# Fitting a minibinder to the loops of a bacterial cupin

Our target is a bacterial cupin domain-containing protein, or possibly one domain of it: MKRRAFLPLLGVAPWGLAAAVRSPFRLMQPEQLHFQDDGIIPNNVYPLLVYRQAFTTRDAAGAAWLEQHFAANNWTNSWRNGVYNFHHYHSTSHEVLGVYAGTALLHLGGEKGQKVTVQAGDILVIPAGVGHKDLGSTDLGIVGAYPDGRSWDVNRGLPGERPKTDKNIAALPRPTTDPYLGKAGGLLTTWR

We start from this 63-residue helical minibinder: VTDAELKTEAERLLREAREMLDAARAAGVSDAQRKQMLLKFLGQDSNMRMISRYFDDFMRLLQ

Here is the predicted structure of the unmutated complex.
């Protein structure tokens, strides 16, 4: 197991010059999942977005594609791993997860939330405050990234976290681009 | 992977994380930045079952 120094990648994908109107990225509408504050996990009024089978690269090539694509849309400070197997949420940043390998059953929105199967090719855009937990996974590989490269925290729904985490969530700037669709849609239309 | 193997790996990573955090503290890295360094360390190609099981032990390194 090797630990890599985290270096920001400088570069712009040339998609704007070569992109055709038949690109699958420009036509995709995400699934929207809404979660209420359950008194433990704050969740968010913004929906969690799911892009099913959004990209076709896998494994190391898939991870690299996700990092580059998210970075081109100003979602950076990325990592490669999985999801914790306890309920948690981030209060200091929104998050995107891209699945480049394997499968998982995720519990989203806290204990009273929704259980969702994800697999390689899927992208999830998680508003700050929305709970997530791995209930079981197989060979899972995930790239996580953050708008403006924001730092994140880890909150578990424990006493003493709120209302500070609520204030953090409320103070977050609205992202100017969707991590998958850029300026073409996604959170720009659903996070209002 | 057995429970004993998970514990051995966790002990190794706890030592590595402690060394990293001690060096960062000695270099004047802020509490907030050291916390982010730890979370990124845990977000690297590691066994998430082990990381989840020992999460509180890792977080105690920030004290």

The site is made of target loops, one stretch running from Asn77 to Phe86 and another from Ser151 to Arg156. The binder faces them with its second and third helices. All mutations are in the binder, and any residue numbered above 63 belongs to the target. The structures and changes in binding we discuss all come from computation, not experiment.

## Round 1

We begin with Lys40 to Arg in helix 2, where the lysine hydrogen-bonds to Asn77 and rests against Trp152. Predicted affinity is lower. Arginine keeps the Asn77 bond and reaches the Ser78 backbone, but both it and binder Gln36 stop packing against Trp152. Disturbing that neighbour may be the cost.

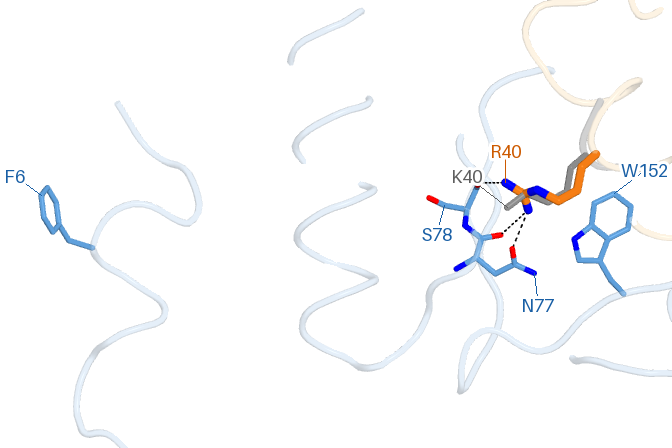
Lys40 to Arg, with the old side chain gray, the new one orange, and target residues including Asn77, Ser78 and Trp152 blue. Dashes in these pictures mark polar contacts in a single prediction; a bond that most other predictions lack is treated as absent in the text.

## Round 2

Back on the starting design, we pair Glu9 to Tyr with Gln44 to Arg. Glu9 has no lasting contact, while Gln44 bonds through its backbone to Asn81. The pair underperforms in silico. Arg44 only grazes Asn81, and the backbone bond passes to binder Gly43, an exchange that hardly explains the loss.

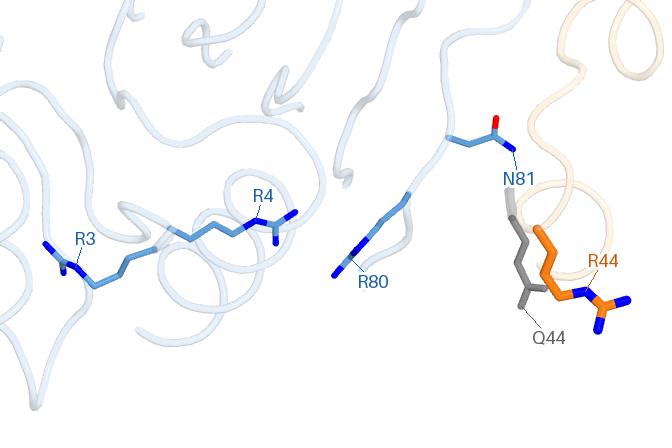
Gln44 to Arg near target Arg80 and Asn81.

## Round 3

Next come Glu16 to Tyr, Phe41 to Tyr and Leu42 to Glu. Only Leu42 steadily engages the target, through a backbone bond to Asn81. Predicted affinity is far lower, and the binder cannot be placed reliably, so we cannot trace the cause.

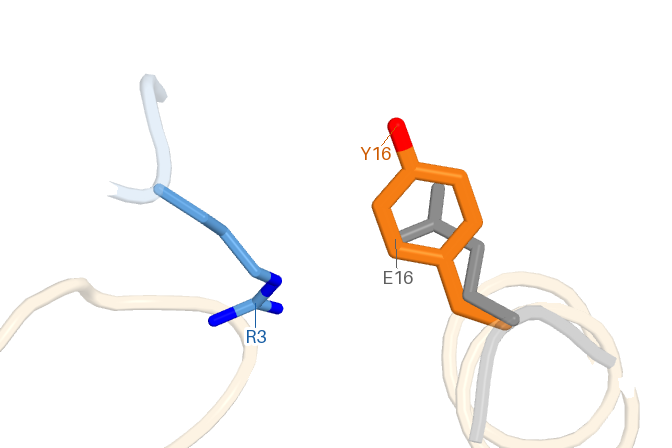
Glu16 to Tyr, overlaid on the earlier pose, near target Arg3.

## Round 4

Now consider Leu39 to Glu with Lys40 to Ala. Both original residues lean on Trp152; Leu39 also touches Val154, and Lys40 bonds to Asn77. This variant underperforms badly in silico, with no dependable binding pose. Burying a charge against nonpolar side chains is probably costly, though losing the lysine may contribute.

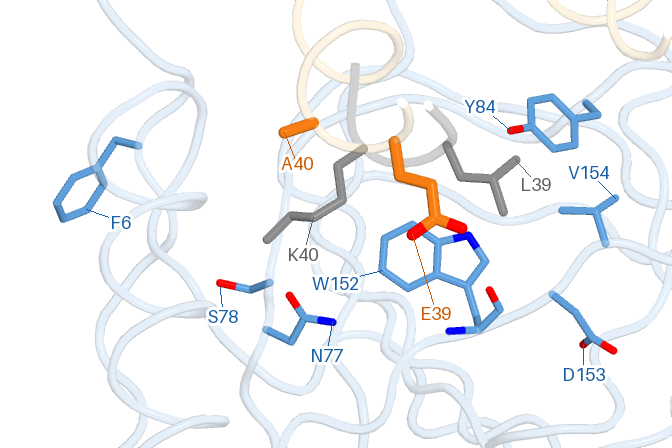
Leu39 to Glu and Lys40 to Ala beside target Asn77, Trp152 and Val154.

## Round 5

We try Lys40 to Leu and Ser52 to Val. Lys40 contacts Asn77 and Trp152, while Ser52, in helix 3, bonds to the Asn85 backbone and touches Phe86. Predicted affinity is much lower, and the pose is uncertain. Neither new side chain can hydrogen-bond, so two polar anchors are plausibly lost.

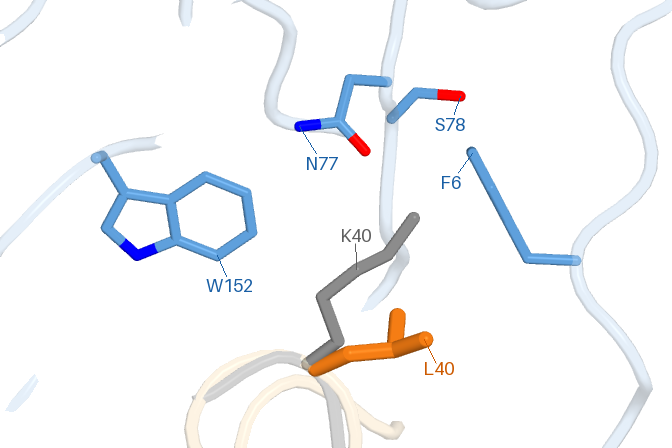
Lys40 to Leu, overlaid on the earlier pose, near target Asn77 and Trp152.

## Round 6

Here we combine Gln36 to Glu, Leu39 to Ala and Phe55 to Ile. Gln36 bonds to Ser151 and Trp152, Leu39 covers Trp152 and Val154, and Phe55 meets Tyr84, Phe86, Val154 and Arg156. In silico, the trio underperforms heavily. No convincing complex emerges, perhaps because two hydrophobic side chains shrink together.

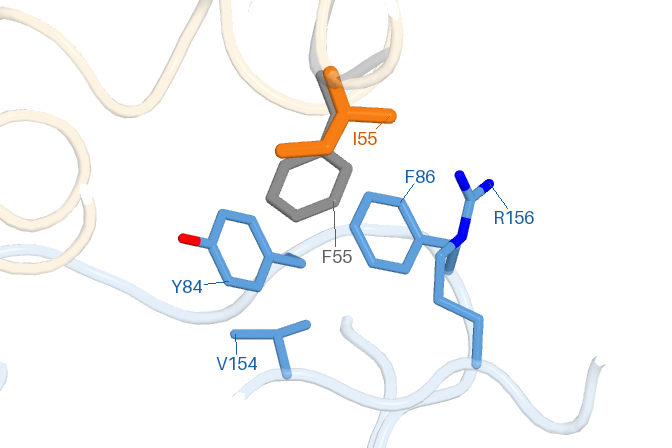
Phe55 to Ile, overlaid on the earlier pose, among target Tyr84, Phe86, Val154 and Arg156.

## Round 7

What about Ser52 to Asn with Arg53 to Ala? Ser52 sits against Asn85 and Phe86; Arg53 has no stable target partner. Predicted affinity is higher, making this the best design so far. Asn52 retains the bond to the Asn85 backbone, and binder Ser46 replaces Gln44 in bonding to Asn81. The binder may settle more comfortably, but we cannot credit either mutation alone.

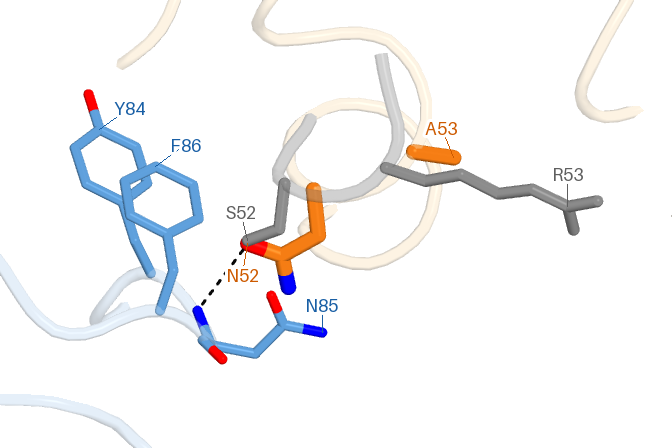
Ser52 to Asn and Arg53 to Ala near target Tyr84, Asn85 and Phe86.

## Round 8

To that design we add Lys40 to Tyr, Gly43 to Thr and Asn52 to Met. Lys40 now bonds to Asn77 and Ser78, Gly43 skims Trp79 through Asn81, and Asn52 bonds to Asn85. Predicted affinity is far lower, with no trustworthy pose. As in round 5, replacing both polar anchors may be responsible.

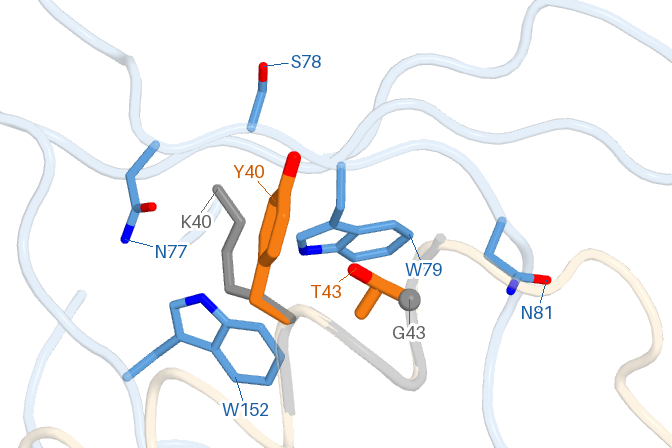
Lys40 to Tyr and Gly43 to Thr, overlaid on the earlier pose, near target Asn77, Trp79 and Asn81.

## Round 9

We test Leu39 to Met alone, where leucine lies against Trp152, Asp153 and Val154. It underperforms by a wide margin in silico. Methionine still touches Trp152 and Val154, so the contacts explain little; leucine's branched shape may simply fit better.

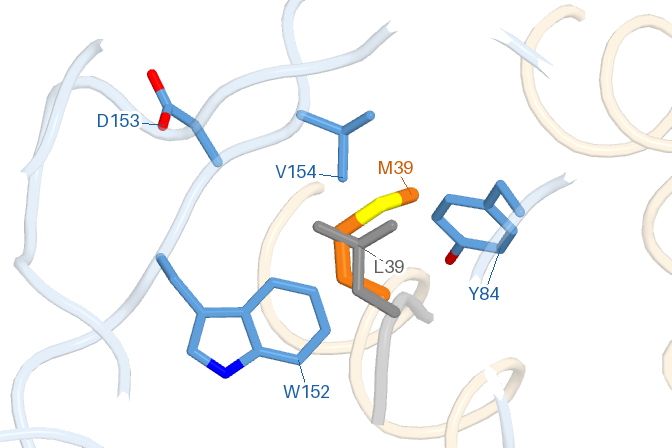
Leu39 to Met against target Trp152, Asp153 and Val154.

## Round 10

Next is Gly43 to Met, in helix 2, where glycine only brushes Trp79, Arg80 and Asn81. The variant outperforms the best design so far in silico, and we keep it. Methionine nestles against Trp79, Asn81 and Tyr84 and bonds through its backbone to Asn81. Its flexible, nonpolar chain probably fills empty space beside the aromatic rings.

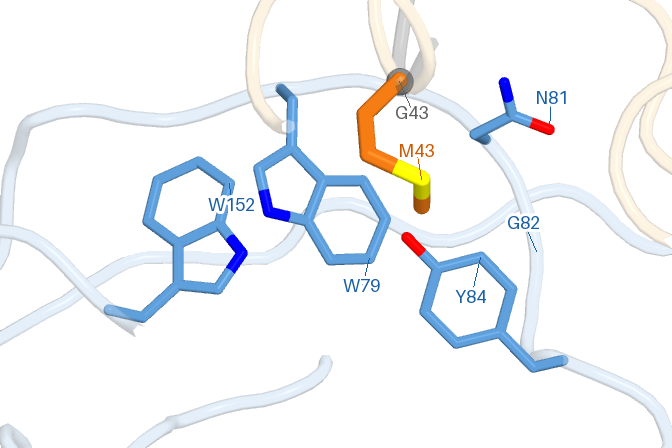
Gly43 to Met among target Trp79, Asn81 and Tyr84.

## Round 11

We now make Lys35 to Gln, Asp45 to Asn and Ser46 to Gly. Only Ser46, in the loop between helices 2 and 3, has a steady contact, its backbone bond to Asn81. Predicted affinity is higher, and all three carry forward. Gly46 preserves that bond and Gln35 now touches Asp153. The added contact or a more pliable turn could help; we cannot separate them.

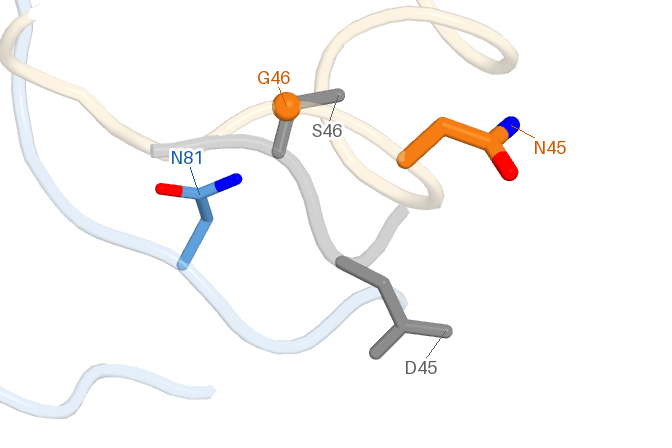
Ser46 to Gly and Asp45 to Asn near target Asn81.

## Round 12

In helix 3, Met48 to Lys replaces a side chain lying across Gly82, Val83 and Tyr84. Predicted affinity comes out lower. Lysine makes only glancing contacts and leaves Tyr84, suggesting that a charged tip suits this largely nonpolar patch poorly.

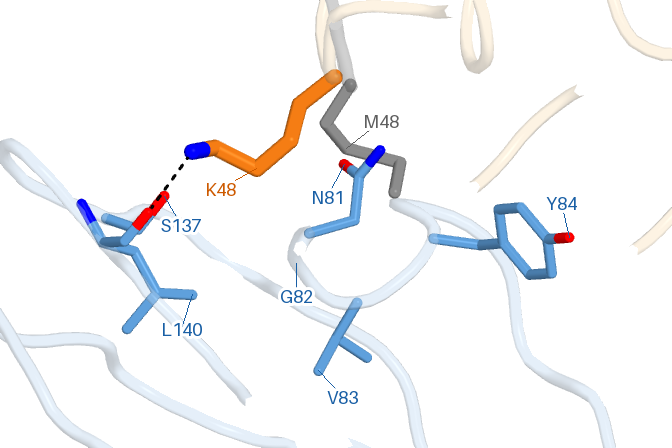
Met48 to Lys near target Gly82, Val83 and Tyr84.

## Round 13

Take Lys40 to Gln, where the lysine's one contact is now its bond to Asn77. Predicted affinity is essentially unchanged, so lysine stays. Glutamine keeps that bond, adds one to the Ser78 backbone and touches Trp79 and Trp152. The positive charge seems dispensable, and extra contacts bring no evident gain.

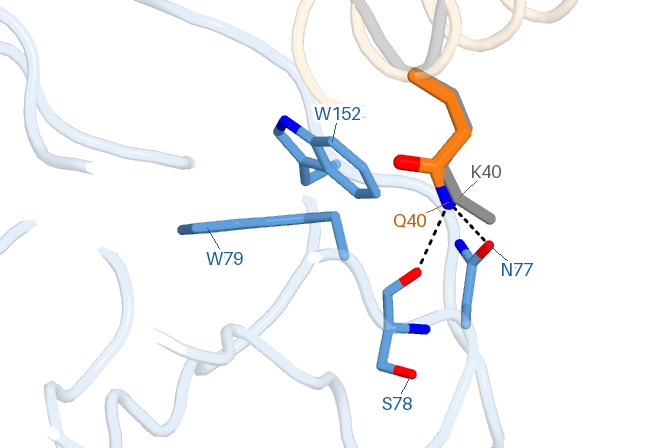
Lys40 to Gln with target Asn77, Ser78, Trp79 and Trp152.

## Round 14

Gly46 to Ala adds a methyl group to the loop residue whose backbone bonds to Asn81. The two designs perform about equally in silico, and we retain glycine. The bond survives, presumably because it needs no particular side chain.

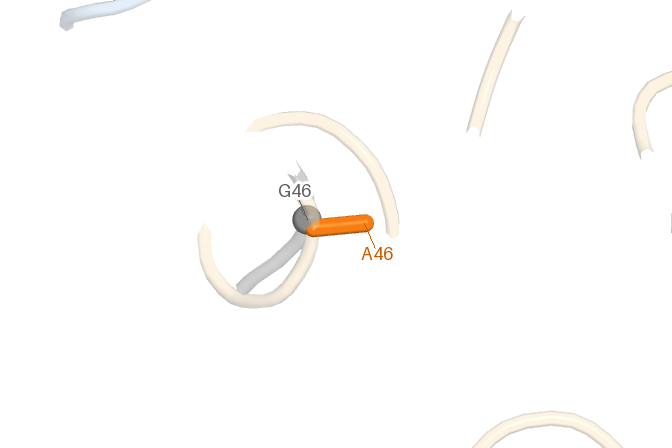
Gly46 to Ala, with no target residue close enough to draw.

## Round 15

We turn to Gln36 to Met. This helix 2 glutamine rests on Ser151 and Trp152 and bonds to the latter's backbone. Predicted affinity holds about level, and glutamine remains. Methionine keeps the packing without the bond, hinting that packing matters more here.

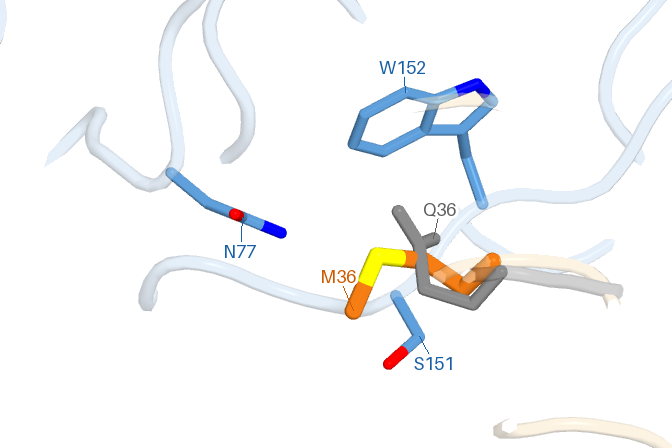
Gln36 to Met beside target Ser151 and Trp152.

## Round 16

Gln36 to Arg puts a charge at that same contact with Ser151 and Trp152. The result in silico is roughly a tie, so we leave it aside. Arginine packs against both, bonds to Ser151 and reaches Thr92. Apparently several long side chains can cover this spot.

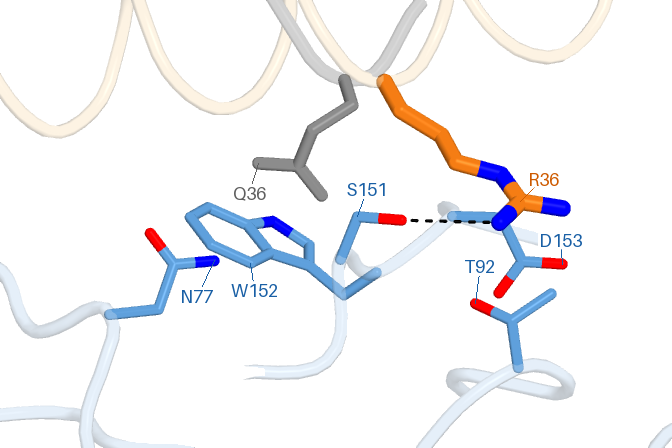
Gln36 to Arg near target Thr92, Ser151 and Trp152.

## Round 17

We combine Leu39 to Lys, Lys40 to Asp and Met48 to Thr. The originals contact Trp152 through Val154, Asn77, and Gly82 through Tyr84, respectively. Predicted affinity is much lower, and the binder finds no reliable placement. Putting polar groups on both hydrophobic patches is a likely cause, although Asp40 may also hurt.

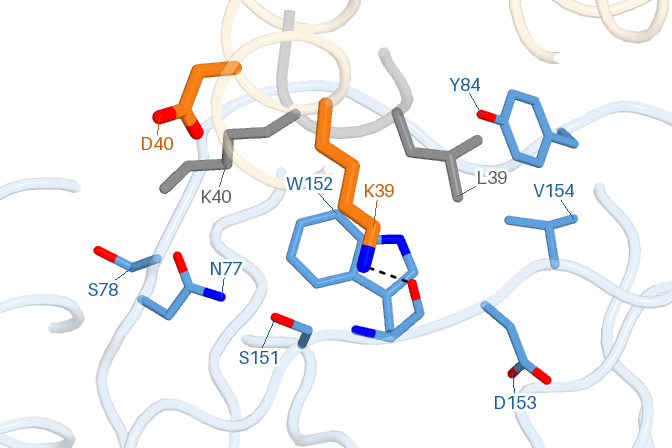
Leu39 to Lys and Lys40 to Asp near target Asn77, Trp152 and Val154.

## Round 18

Phe55 to Asn replaces the helix 3 ring seated among Tyr84, Phe86, Val154 and Arg156. It underperforms in silico. Asparagine bonds to Asn85 and touches Phe86, but the pose shifts and binder Gln36 leaves Ser151 and Trp152. The new hydrogen bonds apparently cannot replace the ring's broad packing.

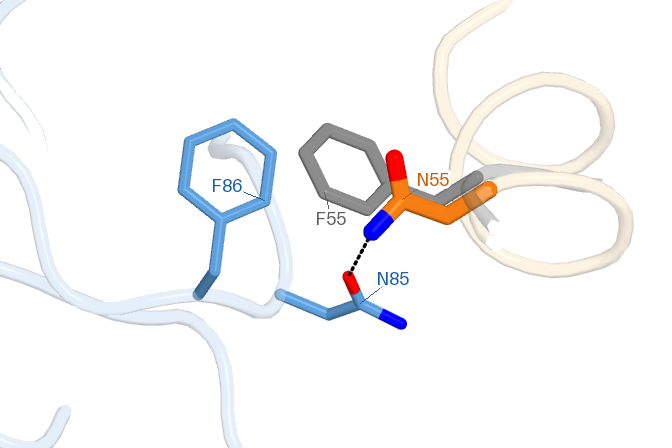
Phe55 to Asn, with the old binder overlaid on the new pose, near target Asn85 and Phe86.

## What this target wants

Our best design overall is the one from round 11: VTDAELKTEAERLLREAREMLDAARAAGVSDAQRQQMLLKFLMQNGNMRMINAYFDDFMRLLQ

It carries Lys35 to Gln, Gly43 to Met, Asp45 to Asn, Ser46 to Gly, Ser52 to Asn and Arg53 to Ala. Its predicted affinity is far higher than the starting design's, and its interface is modelled with confidence.

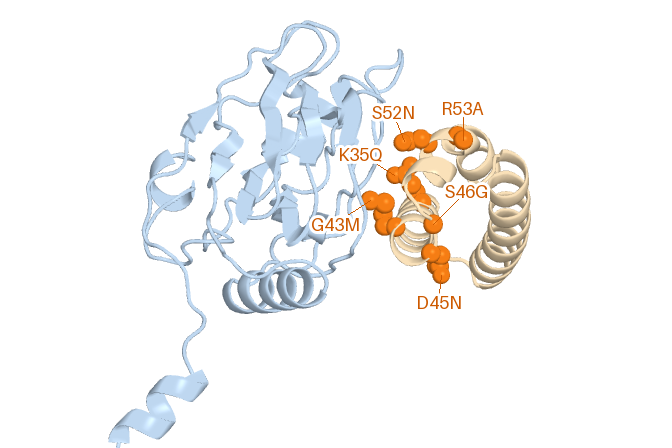
The final complex, with the target pale blue, the binder pale orange and side chains that differ from the start as orange spheres.

The predictions favor a hydrophobic centre on the binder: Leu39 against Trp152 and Val154, Met43 beside Trp79 and Tyr84, Met48 across Gly82 through Tyr84, and aromatic Phe55 against Tyr84 and Phe86. Ile51 also touches Tyr84, and Asp56 forms a salt bridge with Arg156, though neither is varied here.

Around that centre, they favor hydrogen-bonding partners: lysine or glutamine at binder position 40 for Asn77, asparagine at 52 (tested only alongside Ala53) for Asn85, and backbone bonds from 43 and 46 to Asn81. Position 36 accepts glutamine, methionine or arginine, and 46 takes glycine or alanine.

They disfavor charge on the hydrophobic patches, losing the ring at 55, arginine at 40, and replacing both polar anchors with hydrophobic residues. At position 39, even a mild swap from leucine to methionine carries a large predicted cost.